Researcher: An arginine stands between a hydrophobic patch and a row of acidic residues on the helical face of our target, a HEAT repeat domain-containing protein from Neisseriaceae.

The target sequence is: MTDKSKTEKLISSDDKQSVIDGILDMVFNSKAYEVPWISEKLMELSKNKDLDIAGLSLTCFGHLARLHSNIGDYDKVIPLLHSKQDDPELQGRAEDALEDISLFLSENH

The starting minibinder is: QRDPEYGREVLRVYNPDDPDDYYEFYIDYFTDSDGKEYYFVDAFRVINGRRELLDQVVVNNEADALRAILDVILQ

Modeller: That is target Arg66, which forms salt bridges with binder Asp28 and Asp42. The binder's strands also cover the target's hydrophobic Leu24, Phe28 and Leu67 and reach its acidic Asp96, Glu99 and Asp100. All structures and binding effects here are computed rather than measured.

Researcher: Does Asp28Trp/Gln56Ile do anything to binding?

Modeller: Yes, it is predicted to weaken it. Binder Trp28 rests against target His63 and Arg66 but gives up the salt bridge, while Ile56 keeps glutamine's contacts with target Phe28 and Leu67. Losing the charge pair may matter, though neither substitution is isolated.

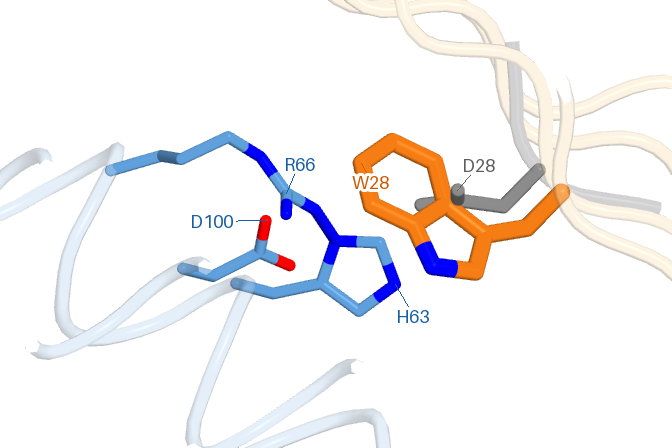
Asp28Trp beside target His63, Arg66 and Asp100, with the old side chain gray, the new one orange and target residues blue. Only one of the repeated predictions is pictured each time, with dashes for its possible hydrogen bonds; the discussion ignores those that don't recur across predictions.

Researcher: If I introduce Tyr6His/Asp34Pro/Phe44Tyr, does binding go down?

Modeller: Yes, predicted binding drops. Originally, binder Tyr6 lies against target Arg93 and hydrogen-bonds to Asp96, Phe44 meets target Phe104, and Asp34 grazes target Lys16. The variant cannot be placed reliably, so its contacts offer no explanation.

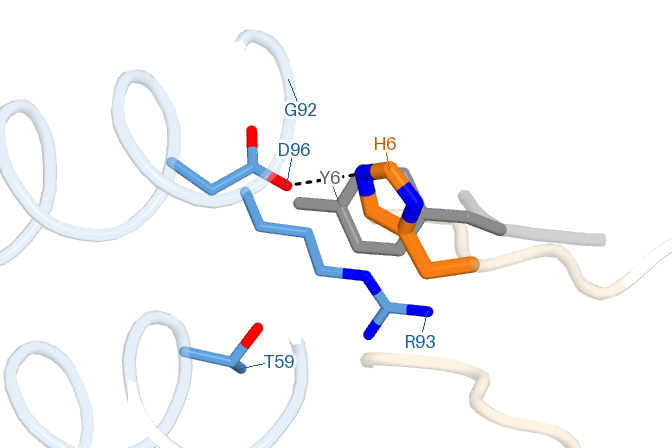
Tyr6His with target Thr59, Gly92, Arg93 and Asp96.

Researcher: Does Asp28Tyr/Ser33Asn/Arg51Tyr bind more tightly or more loosely than the running best?

Modeller: More loosely, by prediction. Binder Tyr28 replaces the salt bridge with hydrogen bonds to target Arg66 and Asp100. Asn33 loses serine's side-chain hydrogen bonds to target Lys16 and Asp52, and Tyr51 trades a salt bridge with target Glu107 for contact with Phe104. The polar losses may together outweigh the gains.

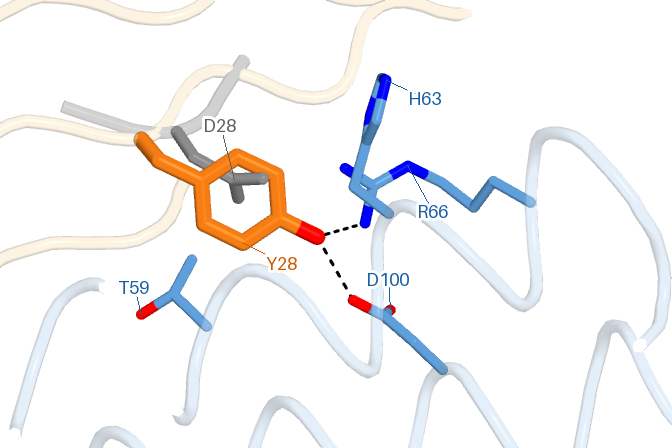
Asp28Tyr with target Thr59, His63, Arg66 and Asp100.

Researcher: What is the expected outcome of Asp3Glu?

Modeller: Probably diminished binding. This binder loop residue keeps its charge and grows by one methylene. Neither version touches the target steadily, so contacts don't explain the loss.

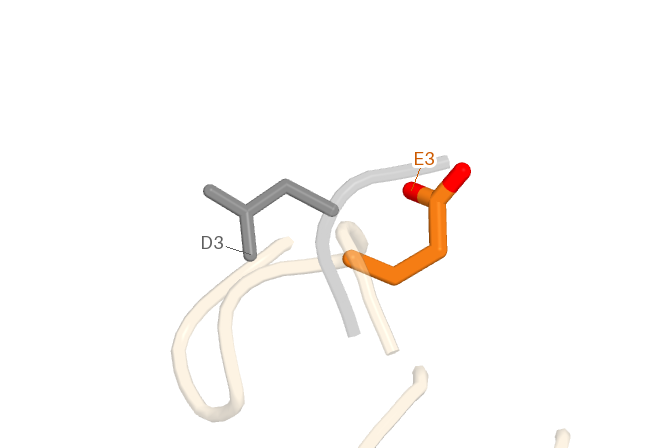
Asp3Glu with the old binder laid onto the new pose and no target residue close enough to draw.

Researcher: Would you keep Asp28Tyr/Asp32Arg or drop it?

Modeller: Drop it; predicted binding suffers. Binder Asp32 sits near target Asp52, so arginine could in principle turn repulsion into attraction, while Tyr28 removes a charged partner of target Arg66. No dependable arrangement emerges to show either effect.

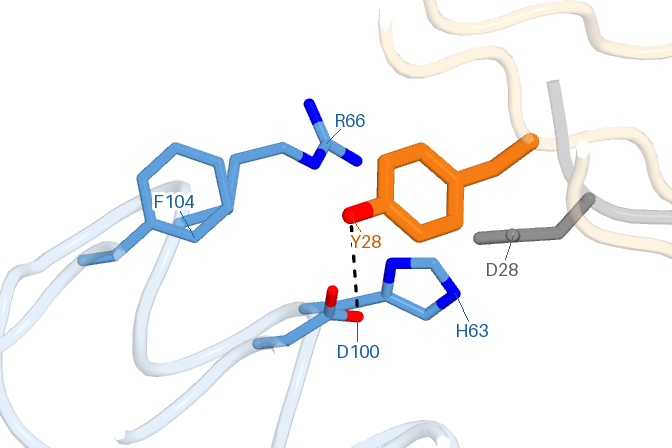
Asp28Tyr with target His63, Arg66, Asp100 and Phe104.

Researcher: Does Asp28Tyr/Thr31His/Phe44Tyr affect binding at all?

Modeller: Yes, it weakens it in the model. Binder Tyr28 again swaps its salt bridge for hydrogen bonds, Tyr44 meets target Arg66 instead of Phe104, and position 31 still has no steady partner. Every variant with an aromatic at binder position 28 fares worse, suggesting a poor fit, though other substitutions always accompany it.

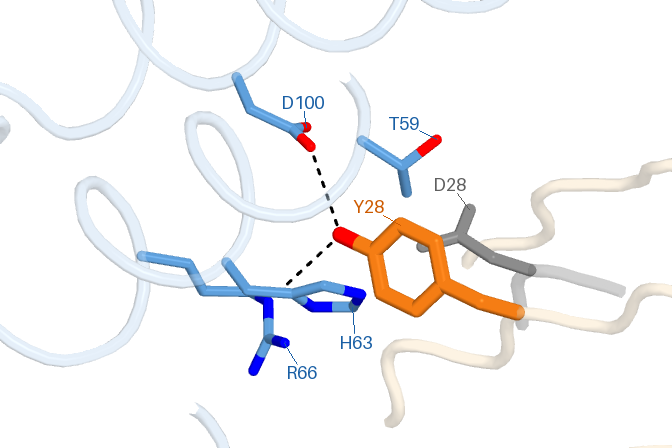
Asp28Tyr among target Thr59, His63, Arg66 and Asp100.

Researcher: If I introduce Tyr6Trp/Ser33Arg, does binding fall?

Modeller: No, it is predicted to hold steady. Binder Trp6 loses the hydrogen bond to target Asp96 but spreads over target Gly55, Leu56 and Thr59. Arg33 loses serine's side-chain hydrogen bonds while keeping the backbone one to target Asp52. Added packing may offset those losses. The start remains the running best.

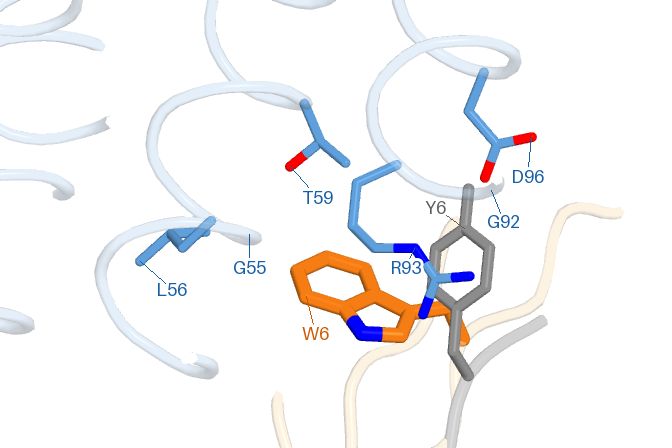
Tyr6Trp with target Gly55, Leu56, Thr59, Arg93 and Asp96.

Researcher: Is Gln56Met tighter or looser than the running best?

Modeller: Neither; it is expected to bind about as well, and is not carried forward. Methionine keeps glutamine's contacts with target Phe28 and Leu67 and adds His63. Extra hydrophobicity here is apparently not enough by itself.

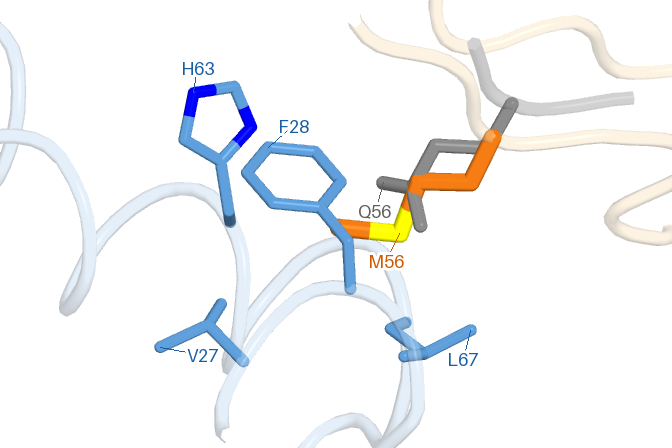
Gln56Met with target Val27, Phe28, His63 and Leu67.

Researcher: What should I expect from Arg8Tyr/Arg51Phe/Leu53Trp?

Modeller: Probably weaker binding. Binder Arg8 pairs with target Glu99 and Asp100, and Arg51 with target Glu107, while Leu53 only brushes target Leu67. Neutral rings cannot replace those salt bridges, a plausible cause, but the variant's placement is uncertain.

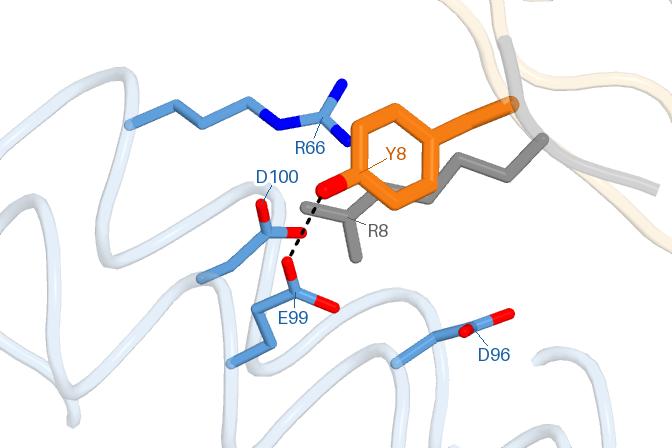
Arg8Tyr with target Arg66, Asp96, Glu99 and Asp100.

Researcher: Would you keep Phe30Asn/Asp32Ala/Val58Phe?

Modeller: Drop it; computed binding declines. The binder shifts, and its position 30 leaves target Leu56 for Leu24 and Phe28. Binder Ala32 makes little contact, Phe58 stays on target Phe28, and binder Tyr26 loses target Arg66 and Phe104. Removing the ring at position 30 may unseat the sheet, though that substitution is not isolated.

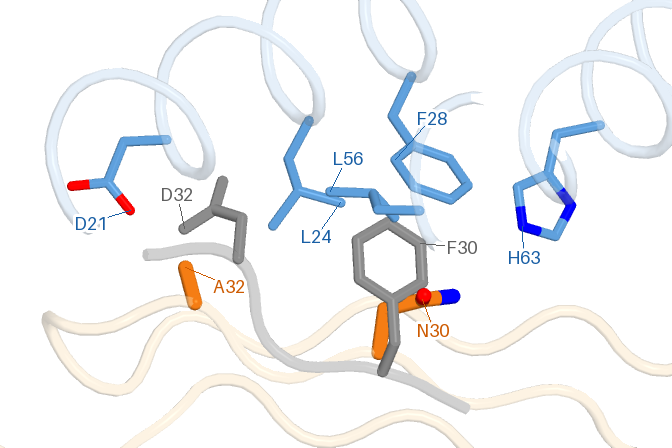
Phe30Asn/Asp32Ala with target Asp21, Leu24, Phe28 and Leu56, the old binder laid onto the new pose.

Researcher: Does Asp32Leu do anything to binding?

Modeller: Yes, it is predicted to strengthen it, and becomes the running best. Aspartate holds a negative charge against target Asp52. Leucine, similarly branched but neutral, still touches that residue, so it probably removes repulsion while preserving packing.

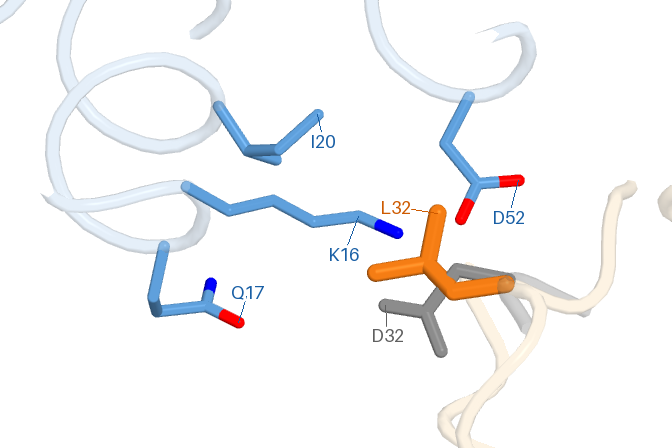
Asp32Leu with target Lys16, Gln17, Ile20 and Asp52.

Researcher: If I now add Pro4Asn/Leu32Lys/Lys36Thr, does binding go down?

Modeller: Yes, predicted binding drops sharply. In the running best, binder Pro4 lies against target Leu51 and Asp52, Leu32 also meets target Asp52, and Lys36 skims target Gln17. The variant has no trustworthy pose, leaving the cause open, but neither variant with a positive residue at position 32 improves.

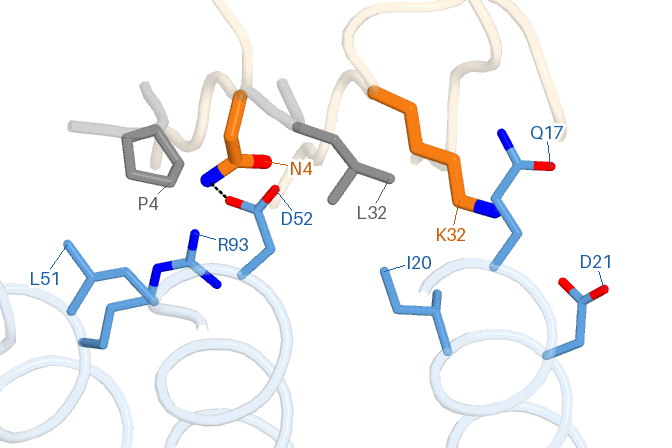
Leu32Lys and Pro4Asn with target Ile20, Leu51, Asp52 and Arg93.

Researcher: Does Tyr26Phe/Leu32Phe/Tyr38Arg bind more tightly or more loosely?

Modeller: More loosely, as modelled. Binder Phe26 adds contact with target Leu103, and Phe32 with target Ile20. Arg38 gains a salt bridge to target Asp21 but loses tyrosine's hydrogen bond to target Gln17 and its packing against Leu24. The new charge pair may not repay that loss.

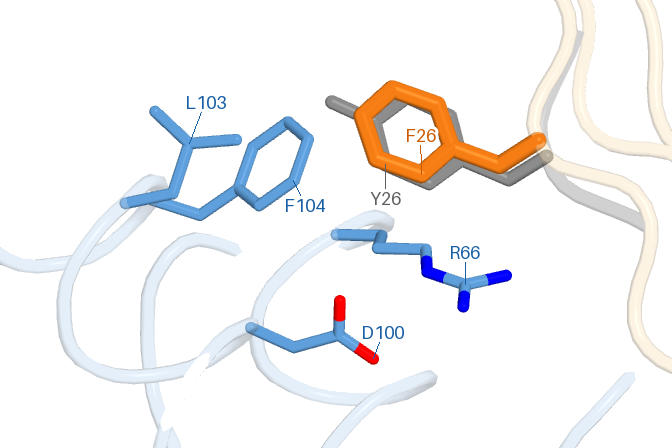
Tyr26Phe with target Arg66, Asp100, Leu103 and Phe104.

Researcher: What is the expected outcome of Glu5Gly/Gln56Leu?

Modeller: Probably greatly improved binding, and both join Leu32 in the running best. Binder Leu56 offers a nonpolar surface to glutamine's former partners, target Phe28 and Leu67. Position 5 has no steady contact before or after, yet nearby binder Arg2 gains a salt bridge to target Asp96, and Asp3 reaches target Leu90. Glycine may let the loop settle, but the credit cannot be divided.

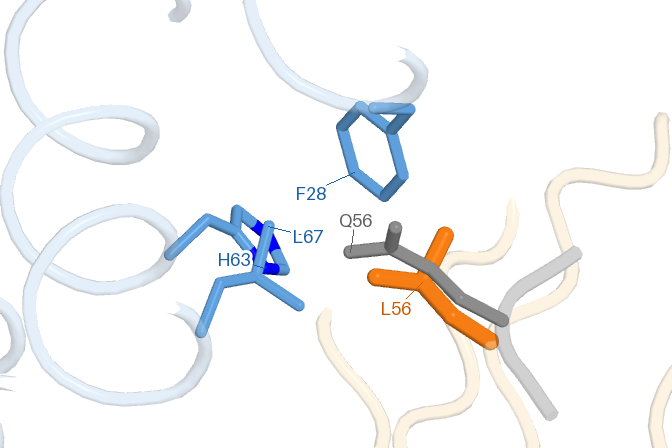
Gln56Leu with target Phe28, His63 and Leu67.

Researcher: Would you keep or drop Asp34Thr/Phe44Ser/Leu53Phe?

Modeller: Keep it; predicted binding improves, so all three carry forward. Binder Phe53 lies against target Arg66 and Leu67, where leucine hardly reaches. Ser44 gives up most packing against target Arg66 and Phe104, and position 34 remains without a steady partner. Binder Arg8 gains salt bridges to target Asp96 and Glu99, and Tyr26 a hydrogen bond to target Glu99. Binder Asp28 loses its bridge to target Arg66, so that pair appears dispensable here.

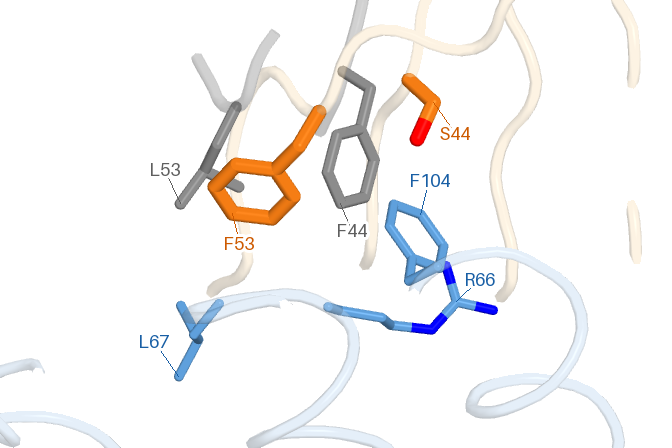
Leu53Phe and Phe44Ser with target Arg66, Leu67 and Phe104.

Researcher: Does Gly7Glu/Ser33Asp change binding at all?

Modeller: Not really; it is predicted to be neutral, and the running best stands. Binder Asp33 replaces serine's side-chain hydrogen bonds with a salt bridge to target Lys16, but sits near target Asp50 and Asp52. Attraction and repulsion may cancel. Position 7 makes no lasting contact either way.

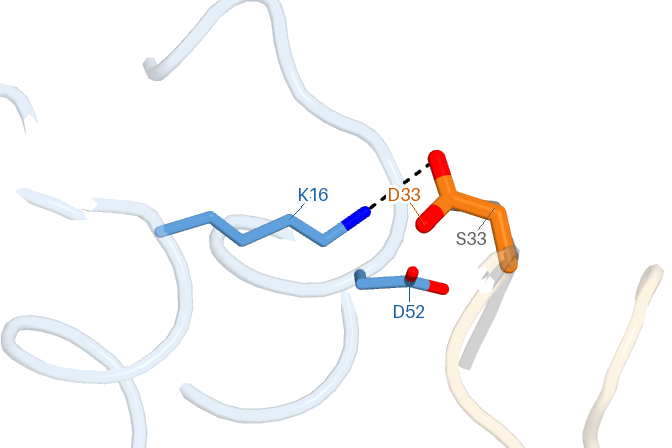
Ser33Asp with target Lys16 and Asp52.

Researcher: If I introduce Asp3Ile/Tyr6Leu, does binding go down?

Modeller: Yes, it is predicted to drop. Binder Asp3 by now forms a salt bridge with target Arg93 and hydrogen-bonds to the backbone of target Gln91, Gly92 and Arg93. Isoleucine loses all of this. Binder Leu6 still touches target Arg93 but lacks the hydroxyl that bonds to target Asp96. Both losses plausibly contribute.

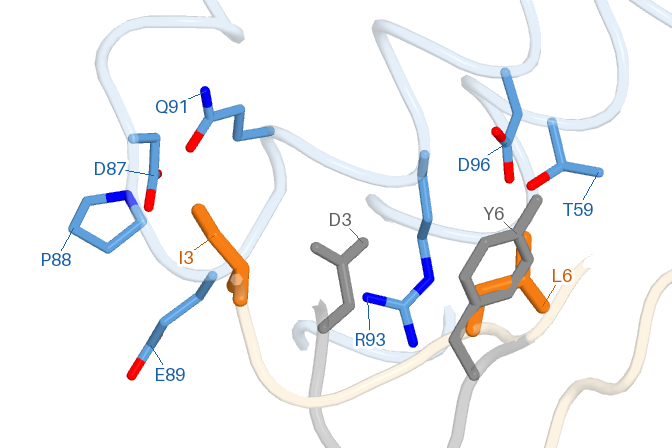
Asp3Ile/Tyr6Leu with target Glu89, Gln91, Arg93 and Asp96, the old binder laid onto the new pose.

Researcher: Which design comes out best overall?

Modeller: The one carrying Glu5Gly/Asp32Leu/Asp34Thr/Phe44Ser/Leu53Phe/Gln56Leu. It is predicted to bind far better than the start, with a confidently modelled interface.

Its sequence is: QRDPGYGREVLRVYNPDDPDDYYEFYIDYFTLSTGKEYYFVDASRVINGRREFLDLVVVNNEADALRAILDVILQ

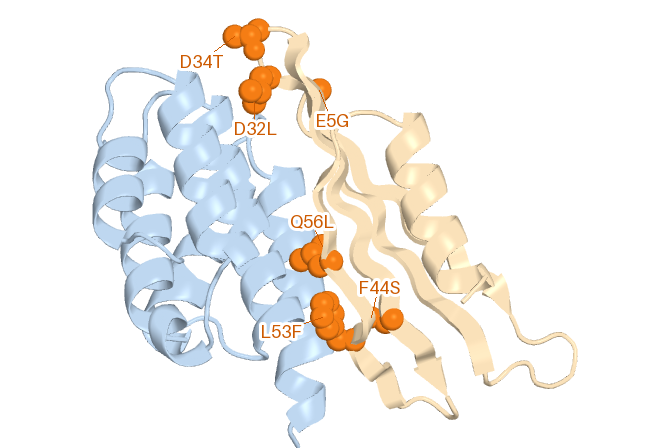
The final complex, with the target pale blue, the binder pale orange and side chains that differ from the start as orange spheres.

Researcher: So what does this target want from a binder?

Modeller: The predictions favor a hydrophobic sheet face with polar edges. Binder Phe30, Phe40, Phe53, Leu56 and Val58 supply aromatic and aliphatic cover for target Leu24, Phe28, Leu56 and Leu67. Beside target Asp52, they favor neutral leucine at position 32, the only gain traced to a single substitution.

Around that core, binder Arg2, Arg8 and Arg51 meet the target's acids from Asp96 to Glu107, while binder Asp3 and Asp42 pair with target Arg93 and Arg66, respectively. Binder Tyr6, Tyr26, Ser33 and Tyr38 provide hydroxyls for hydrogen bonds, and Gly5 may help the loop fit.

The predictions disfavor aspartate at binder position 32. More tentatively, since these substitutions come in groups, they argue against a positive charge there, aromatics at position 28, removing the rings at 30 and 38, and replacing the charged residues at 3, 8 and 51 with hydrophobic ones.